# Tuning an antibody Fv against a DUF3263 domain-containing protein

The target is a DUF3263 domain-containing protein, or possibly one domain of it. The site consists mostly of helical surface, with some loop residues, and mixes acidic, basic and hydrophobic side chains.

Target sequence: MAELTERDRAVLELEGRGWRTAGAKEQAIRQELGISATRYYQLLNALLDRAEALAHAPVLVNRLRRVRQQRREAR

Starting Fv: VH: QVQLVQSGAEVKKPGASVKVSCKAFGYTSDLFAVHWVRQAPGQGLEWVGWISMLEPDSRYAQKFQGRVTMTRDTSISTAYMELSRLRSDDTAVYYCARINVSHRGGFSSWGQGTMVTVSS VL: DIQMTQSPSSVSASVGDRVTIACQASQYVSSNLNWYQQRPGKAPQLLIYAASNLASGVPSRFSGSGSGTDFTLTINSLQPEDFATYYCQQTYSTPWTFGGGTKLEIK

Here is the predicted structure of the unmutated complex.
Amino acid sequence: MAELTERDRAVLELEGRGWRTAGAKEQAIRQELGISATRYYQLLNALLDRAEALAHAPVLVNRLRRVRQQRREAR
Amino acid sequence: QVQLVQSGAEVKKPGASVKVSCKAFGYTSDLFAVHWVRQAPGQGLEWVGWISMLEPDSRYAQKFQGRVTMTRDTSISTAYMELSRLRSDDTAVYYCARINVSHRGGFSSWGQGTMVTVSS
Amino acid sequence: DIQMTQSPSSVSASVGDRVTIACQASQYVSSNLNWYQQRPGKAPQLLIYAASNLASGVPSRFSGSGSGTDFTLTINSLQPEDFATYYCQQTYSTPWTFGGGTKLEIK
Repeated sequence: MAELTERDRAVLELEGRGWRTAGAKEQAIRQELGISATRYYQLLNALLDRAEALAHAPVLVNRLRRVRQQRREAR
Repeated sequence: QVQLVQSGAEVKKPGASVKVSCKAFGYTSDLFAVHWVRQAPGQGLEWVGWISMLEPDSRYAQKFQGRVTMTRDTSISTAYMELSRLRSDDTAVYYCARINVSHRGGFSSWGQGTMVTVSS
Repeated sequence: DIQMTQSPSSVSASVGDRVTIACQASQYVSSNLNWYQQRPGKAPQLLIYAASNLASGVPSRFSGSGSGTDFTLTINSLQPEDFATYYCQQTYSTPWTFGGGTKLEIK
């Protein structure tokens, strides 16, 4: 198993914070991680399929996997 | 971790420009962005702006729009801040700083500061 | 822009005292509030991040509290090395802004 990079862990940590607005989150993504919101969500989505991410942040990853599955079922 | 080392003190005349460098050492792959903060003598701290080390993106406080330019050279893990049309109230210590992701937006690493003195 | 107001602007206290510094944001900043210590002639150092979390290596006599707009830094059992200026900072909205500082003098 490939270990999580520091950026991978940063994405999970930032996602796990409480955000009141999408704008505040997107500013934090740029200013703390140096990447666009689009790139951030690409990385996050890829992380949701990795066992290392589940081991690192199980509550968050399981919740986000459930949200993604619900969106697929609602279509 | 990441250490930040800045270029030396500068003395400039009004109307000139100054370019301050901030070189990162250590785990430089963890340097995602560099922030710039200044402090006039005897005064508080003022955020100038930031530049991404990963993407071509930067943002400046409105006060500095049109006078500040932030650039980087990722091959040497170095950020630059250039301030043009200097005036006496730009006299300050200029710091670079970074966020360690474990500190949720706090500036966990600071350069030693670069004194910029603007005088005739 | 979000203005950060610190009080008091200066305080004089003795070794062993408990000191409290307040920081008020002009708008909601959630818990996106940091505290820094700056000793004379040195760069600022992070003390508290996200309102209440101690940065690495910071003594437990420092603590932070608050959310929204009203925040407090507390130093329990003041030590001689705590002579410094303290700044709060919000990182909720750009431009990121600092309080005006609180100078702590130790007698």

The structures and all effects on binding are computed predictions, not measurements. Numbering runs sequentially along each chain, and antibody residues are marked heavy or light.

At the outset, heavy CDR-H1 lies against target Glu6, Arg7 and Leu33, while CDR-H2 covers much of the stretch from Arg30 to Ser36. CDR-H3 reaches target Ala10, Glu13, Arg17, Glu32 and Leu33, and the light chain meets Arg20 and Gln31.

## Around target Arg20 and Glu13

In round 1, with light Y28F applied, binding is predicted to be maintained. Light Tyr28 rests against target Arg20 and hydrogen-bonds to it, whereas phenylalanine keeps only the packing. Elsewhere, the backbone of heavy Val101 gains a hydrogen bond to target Glu6. The hydroxyl seems dispensable, but the starting design remains the reference, the best so far.

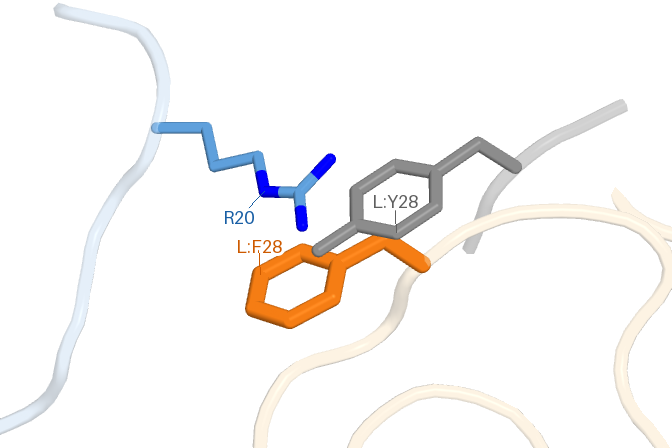
Light Y28F beside target Arg20, with the old side chain in gray, the new one in orange and the target in blue. Dashes in these pictures mark polar contacts in a single prediction; the text follows the consensus of the predictions, so the two can differ.

Round 2 tries heavy S102R, and the modelled hold on the target is far stronger. The serine has no lasting contact, while the longer arginine lies against target Glu13. A positive side chain should suit that acidic neighbor, although no salt bridge appears. CDR-H1 engages more fully too: heavy Tyr27 now touches and hydrogen-bonds to target Glu6, and heavy Phe32 reaches Ala10. The benefit may therefore be spread across both loops. This variant becomes the reference.

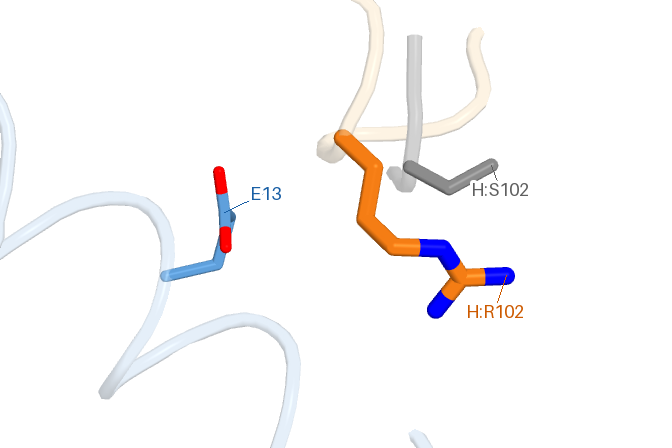
Heavy S102R with target Glu13.

## The target loops at Gly34–Ser36 and Arg17–Arg20

Round 3 sets heavy L54Q against the reference, and its predicted binding is better. Leucine contacts target Ile35; glutamine keeps that contact and adds Gly34. A flexible, polar side chain may settle more easily along this loop, at least in this background. The swap is carried forward.

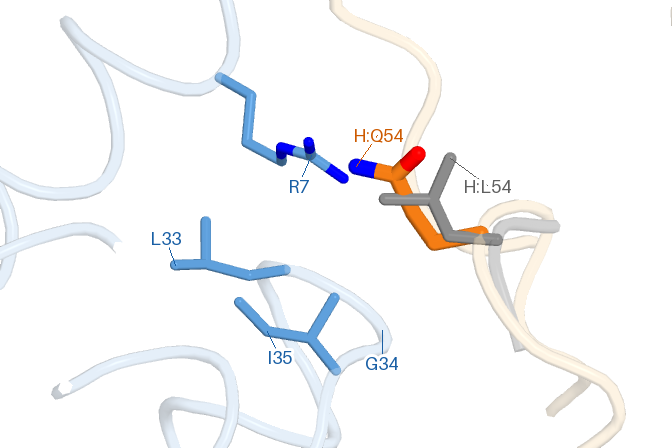
Heavy L54Q among target Arg7, Leu33, Gly34 and Ile35.

With heavy R104H, light S31K and light Y92D applied together in round 4, binding is expected to improve. Heavy His104 still leans on target Arg17, but a mostly neutral ring replaces a positive charge that sat close to another. Light Tyr92 only grazes target Ala24 and Gln27, whereas the aspartate forms a salt bridge with Arg20. Light position 31 makes no consistent contact before or after, and heavy Val101 gains packing against target Leu14 and Leu33.

Better charge matching to the target's arginines is a plausible explanation, though no swap can be credited alone. All three enter the reference.

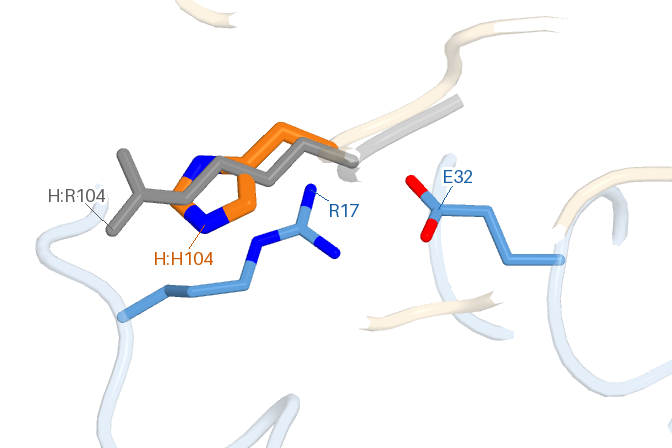
Heavy R104H with target Arg17 and Glu32.

Round 5 combines heavy Q54W, E55T and D57Y, and the computed grip is far weaker. In the reference, heavy Gln54 covers target Gly34 and Ile35, heavy Glu55 touches Ile35 and hydrogen-bonds to the Ser36 backbone, and heavy Asp57 forms a salt bridge with Arg30. The variant cannot be placed reliably, so its contacts are unknown. Adding bulky rings while removing both carboxylates could well spoil the fit of CDR-H2. The reference stands.

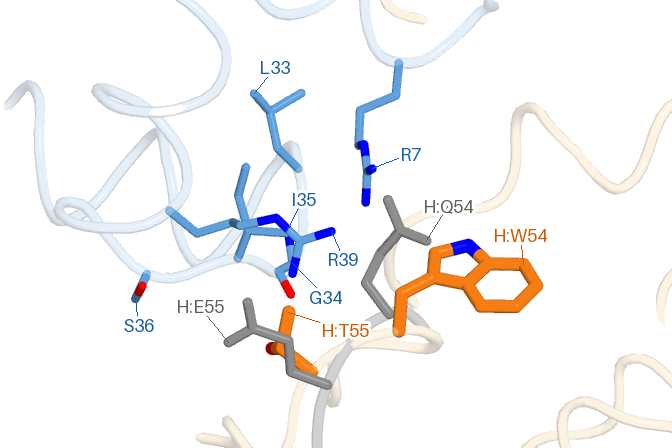
Heavy E55T and Q54W, laid onto the earlier design's pose, near target Gly34, Ile35, Ser36 and Arg39.

Round 6 tests light Y28E, and predicted binding comes out about equivalent. The tyrosine packs against target Arg20, while glutamate hardly reaches it despite the complementary charge. Together with round 1, this suggests a tolerant position, perhaps helped here by light Asp92 already pairing with that arginine. Tyrosine stays.

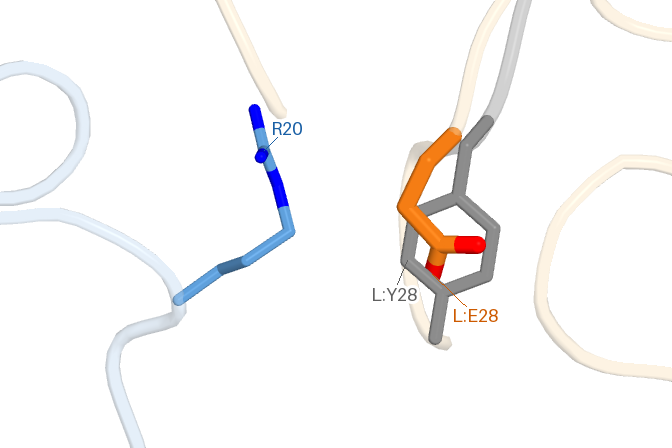
Light Y28E next to target Arg20.

## Heavy-chain contacts from target Glu6 to Arg17

With heavy F32N, E55H and R102Y in round 7, predicted binding is greatly reduced. The swaps replace the ring that sits on target Glu6, Arg7, Ala10 and Leu33, the carboxylate bonded to the Ser36 backbone, and the arginine lying on Glu13. All three heavy loops change at once and no trustworthy pose emerges, so the loss cannot be apportioned. None of these swaps is kept.

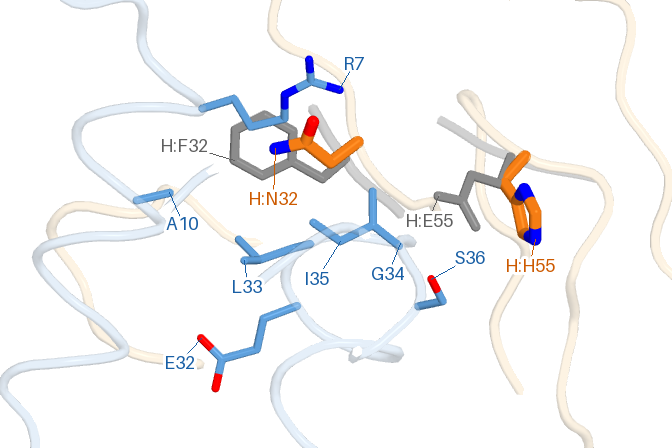
Heavy F32N and E55H with target Arg7, Ala10 and the stretch from Glu32 to Ser36.

In the heavy H104P variant of round 8, the modelled hold is much weaker. Histidine rests on target Arg17, but proline only brushes Arg17 and Glu32. In CDR-H1, heavy Tyr27 and Ser29 also lose their contacts with target Glu6. Proline restricts the backbone and lacks an amide hydrogen, so it may reshape CDR-H3 enough to alter how the Fv sits. Histidine is retained.

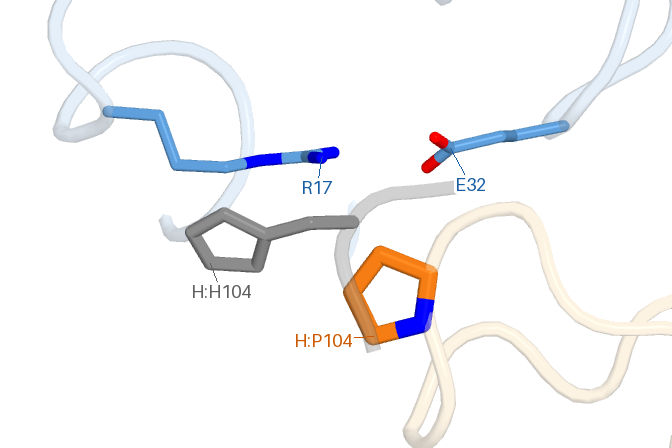
Heavy H104P alongside target Arg17 and Glu32.

Round 9 compares heavy F32L with the reference, and its computed binding is worse. Leucine preserves the contacts with target Arg7 and Leu33 but gives up Glu6 and Ala10. Heavy Tyr27 and Ser29 also leave target Glu6, and a new salt bridge to it from heavy Arg98 apparently does not compensate. Hydrophobicity alone seems insufficient here, and phenylalanine stays.

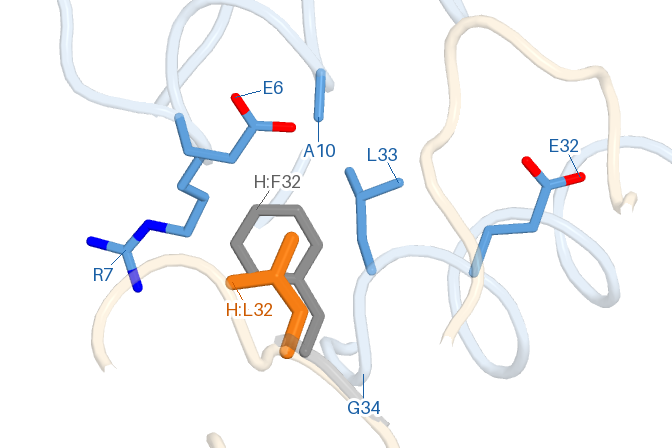
Heavy F32L amid target Glu6, Arg7, Ala10 and Leu33.

## The CDR-H2 and CDR-L3 contacts

With heavy Q54V, light D92K and light S93D applied in round 10, binding is predicted to fall. Heavy Val54 touches target Gly34 and Ile35 as glutamine does, and light position 93 only skims Gln27 either way. The clearest change is that light Lys92 loses the salt bridge to target Arg20 and is left with a glancing contact on Gln27. That charge reversal is the likeliest cause, though it is not tested alone. The reference is unchanged.

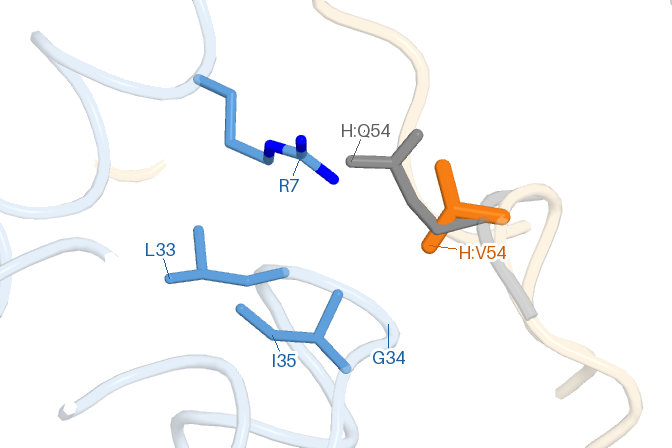
Heavy Q54V with target Arg7, Leu33, Gly34 and Ile35.

Round 11 restores the original leucine with heavy Q54L, and the predicted hold is essentially unchanged. The contact with target Gly34 goes and the one with Ile35 remains. This reverses the structural change of round 3 without reversing its gain, which the contacts do not explain. Glutamine is kept, but its advantage may depend on the rest of the design.

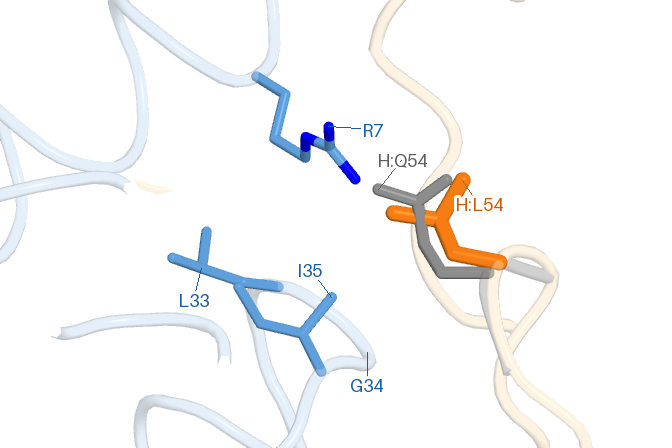
Heavy Q54L near target Arg7, Leu33, Gly34 and Ile35.

## CDR-H1 on the helix at target Glu6

Round 12 weighs heavy F32Y against the reference, and modelled binding is worse. Tyrosine hydrogen-bonds to the backbone of target Glu6 and Arg7 and packs against Arg7, Ala10, Glu32 and Leu33, while light Trp96 also reaches Glu32. However, the ring no longer packs against target Glu6, and neither do heavy Ser29 and Asp30. Accommodating the hydroxyl may cost more in fit and desolvation than its bonds return. The swap is dropped.

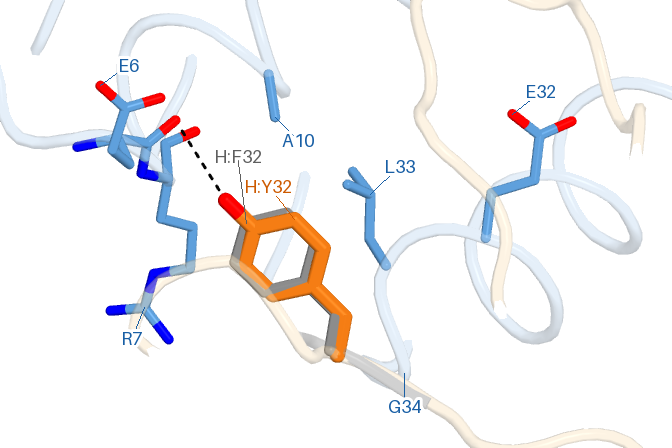
Heavy F32Y among target Glu6, Arg7, Ala10, Glu32 and Leu33.

With heavy F32I in round 13, binding is expected to drop sharply. Like leucine, isoleucine keeps only target Arg7 and Leu33, and heavy Tyr27 and Ser29 release Glu6 as heavy Arg98 pairs with it. Heavy Trp50 also picks up target Gly34. The contacts do not show why the penalty exceeds leucine's, though branching next to the backbone could be harder to accommodate. Phenylalanine again remains.

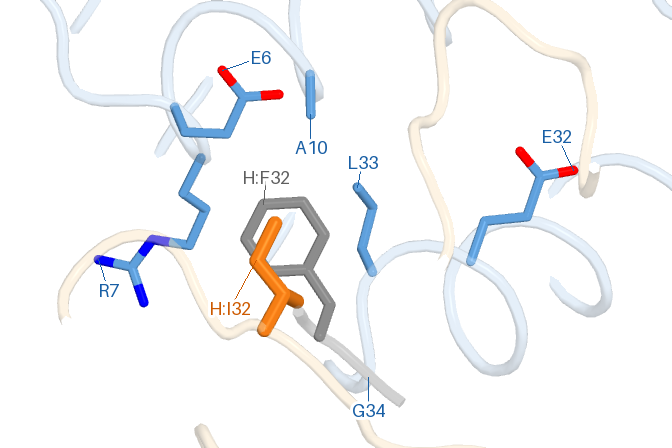
Heavy F32I with target Glu6, Arg7, Ala10 and Leu33.

In round 14, the heavy S29I variant has a weaker computed hold. Both serine and isoleucine touch target Glu6, but with the larger residue heavy Tyr27 loses its hydrogen bond and packing there. The added bulk probably disturbs the way the loop gathers around that glutamate. Serine stays.

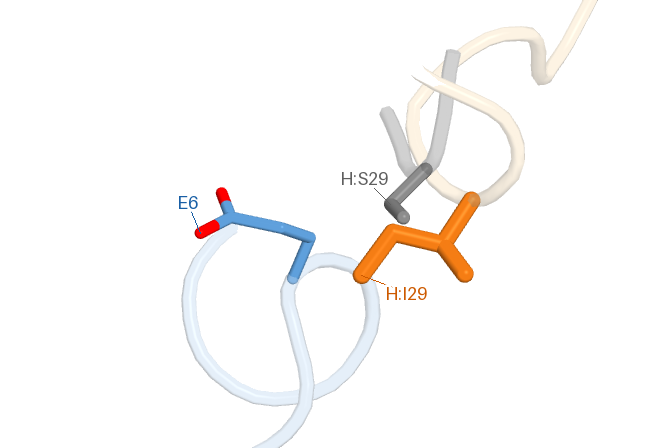
Heavy S29I beside target Glu6.

Round 15 brings together heavy D30N, F32Y and H104E, and predicted binding is far worse. Heavy Asn30 keeps touching target Glu6 without the like charge, and heavy Glu104 lies on Arg17 but forms no salt bridge. Heavy Tyr32 repeats its backbone hydrogen bonds, with packing confined to target Arg7 and Leu33. Meanwhile, target Glu6 loses its hydrogen bond from heavy Tyr27 and its contact with heavy Ser29, and heavy His35 stops packing against Gln31. Round 12 suggests that the tyrosine contributes, but the other swaps' shares are unknown. The variant is set aside.

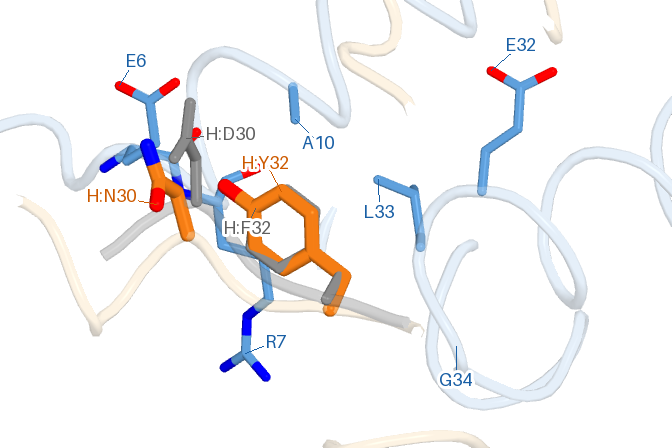
Heavy F32Y and D30N near target Glu6, Arg7, Ala10 and Leu33.

With heavy D30R applied in round 16, modelled binding is about the same. The aspartate sits close to the like charge of target Glu6, and arginine turns that contact into a salt bridge. Light Trp96 also gains a contact with target Glu32, but heavy Tyr27 comes off Glu6 altogether. The gains and losses may simply cancel, and the reference stands.

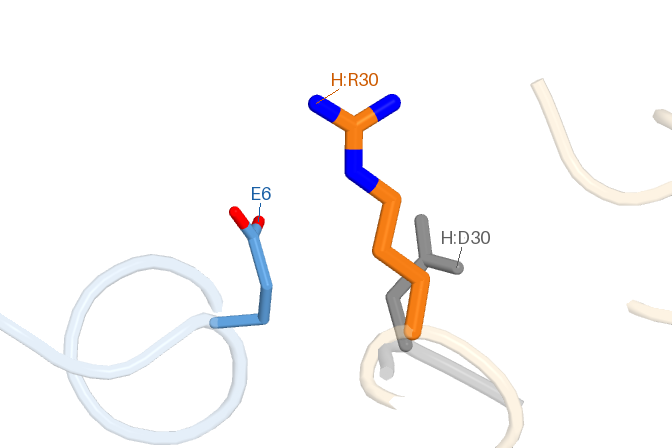
Heavy D30R next to target Glu6.

## The interface as a whole

The best design is the one from round 4, carrying heavy L54Q, S102R and R104H with light S31K and Y92D. It is predicted to bind far better than the starting Fv, and its interface is modelled with confidence.

Final Fv: VH: QVQLVQSGAEVKKPGASVKVSCKAFGYTSDLFAVHWVRQAPGQGLEWVGWISMQEPDSRYAQKFQGRVTMTRDTSISTAYMELSRLRSDDTAVYYCARINVRHHGGFSSWGQGTMVTVSS VL: DIQMTQSPSSVSASVGDRVTIACQASQYVSKNLNWYQQRPGKAPQLLIYAASNLASGVPSRFSGSGSGTDFTLTINSLQPEDFATYYCQQTDSTPWTFGGGTKLEIK

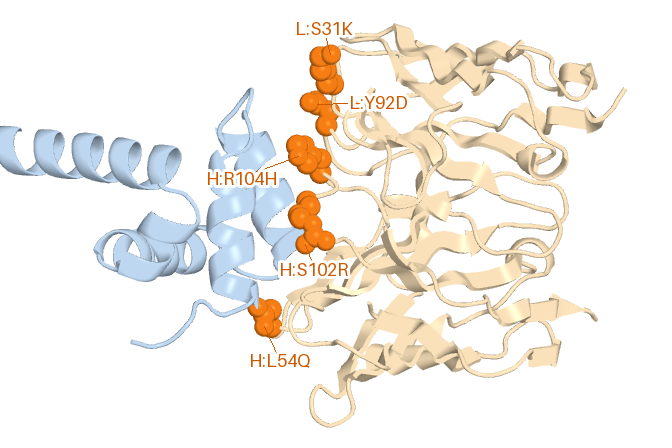
The final complex, with the target in pale blue, the Fv in pale orange and the side chains that differ from the start as orange spheres.

The predictions favor phenylalanine at heavy 32, spanning target Glu6, Arg7, Ala10 and Leu33; leucine, isoleucine and even tyrosine all fall short. Nearby, they favor a small residue at heavy 29, leaving heavy Tyr27 bonded to target Glu6. In CDR-H3, arginine at heavy 102, against target Glu13, gives the clearest single gain. Histidine at heavy 104 beside target Arg17 and an acid at light 92 facing Arg20 also look favorable, though their gains come from a combined swap. Similarly indirect evidence argues for keeping the carboxylates of heavy Glu55 and Asp57, which engage the target's Ser36 backbone and Arg30.

Light 28 and heavy 54 appear to allow some latitude. The changes to avoid are proline at heavy 104, extra bulk at heavy 29 and probably a positive charge at light 92. Around target Glu6, a new hydrogen bond or salt bridge brings no predicted gain when it comes at the expense of contacts CDR-H1 already makes.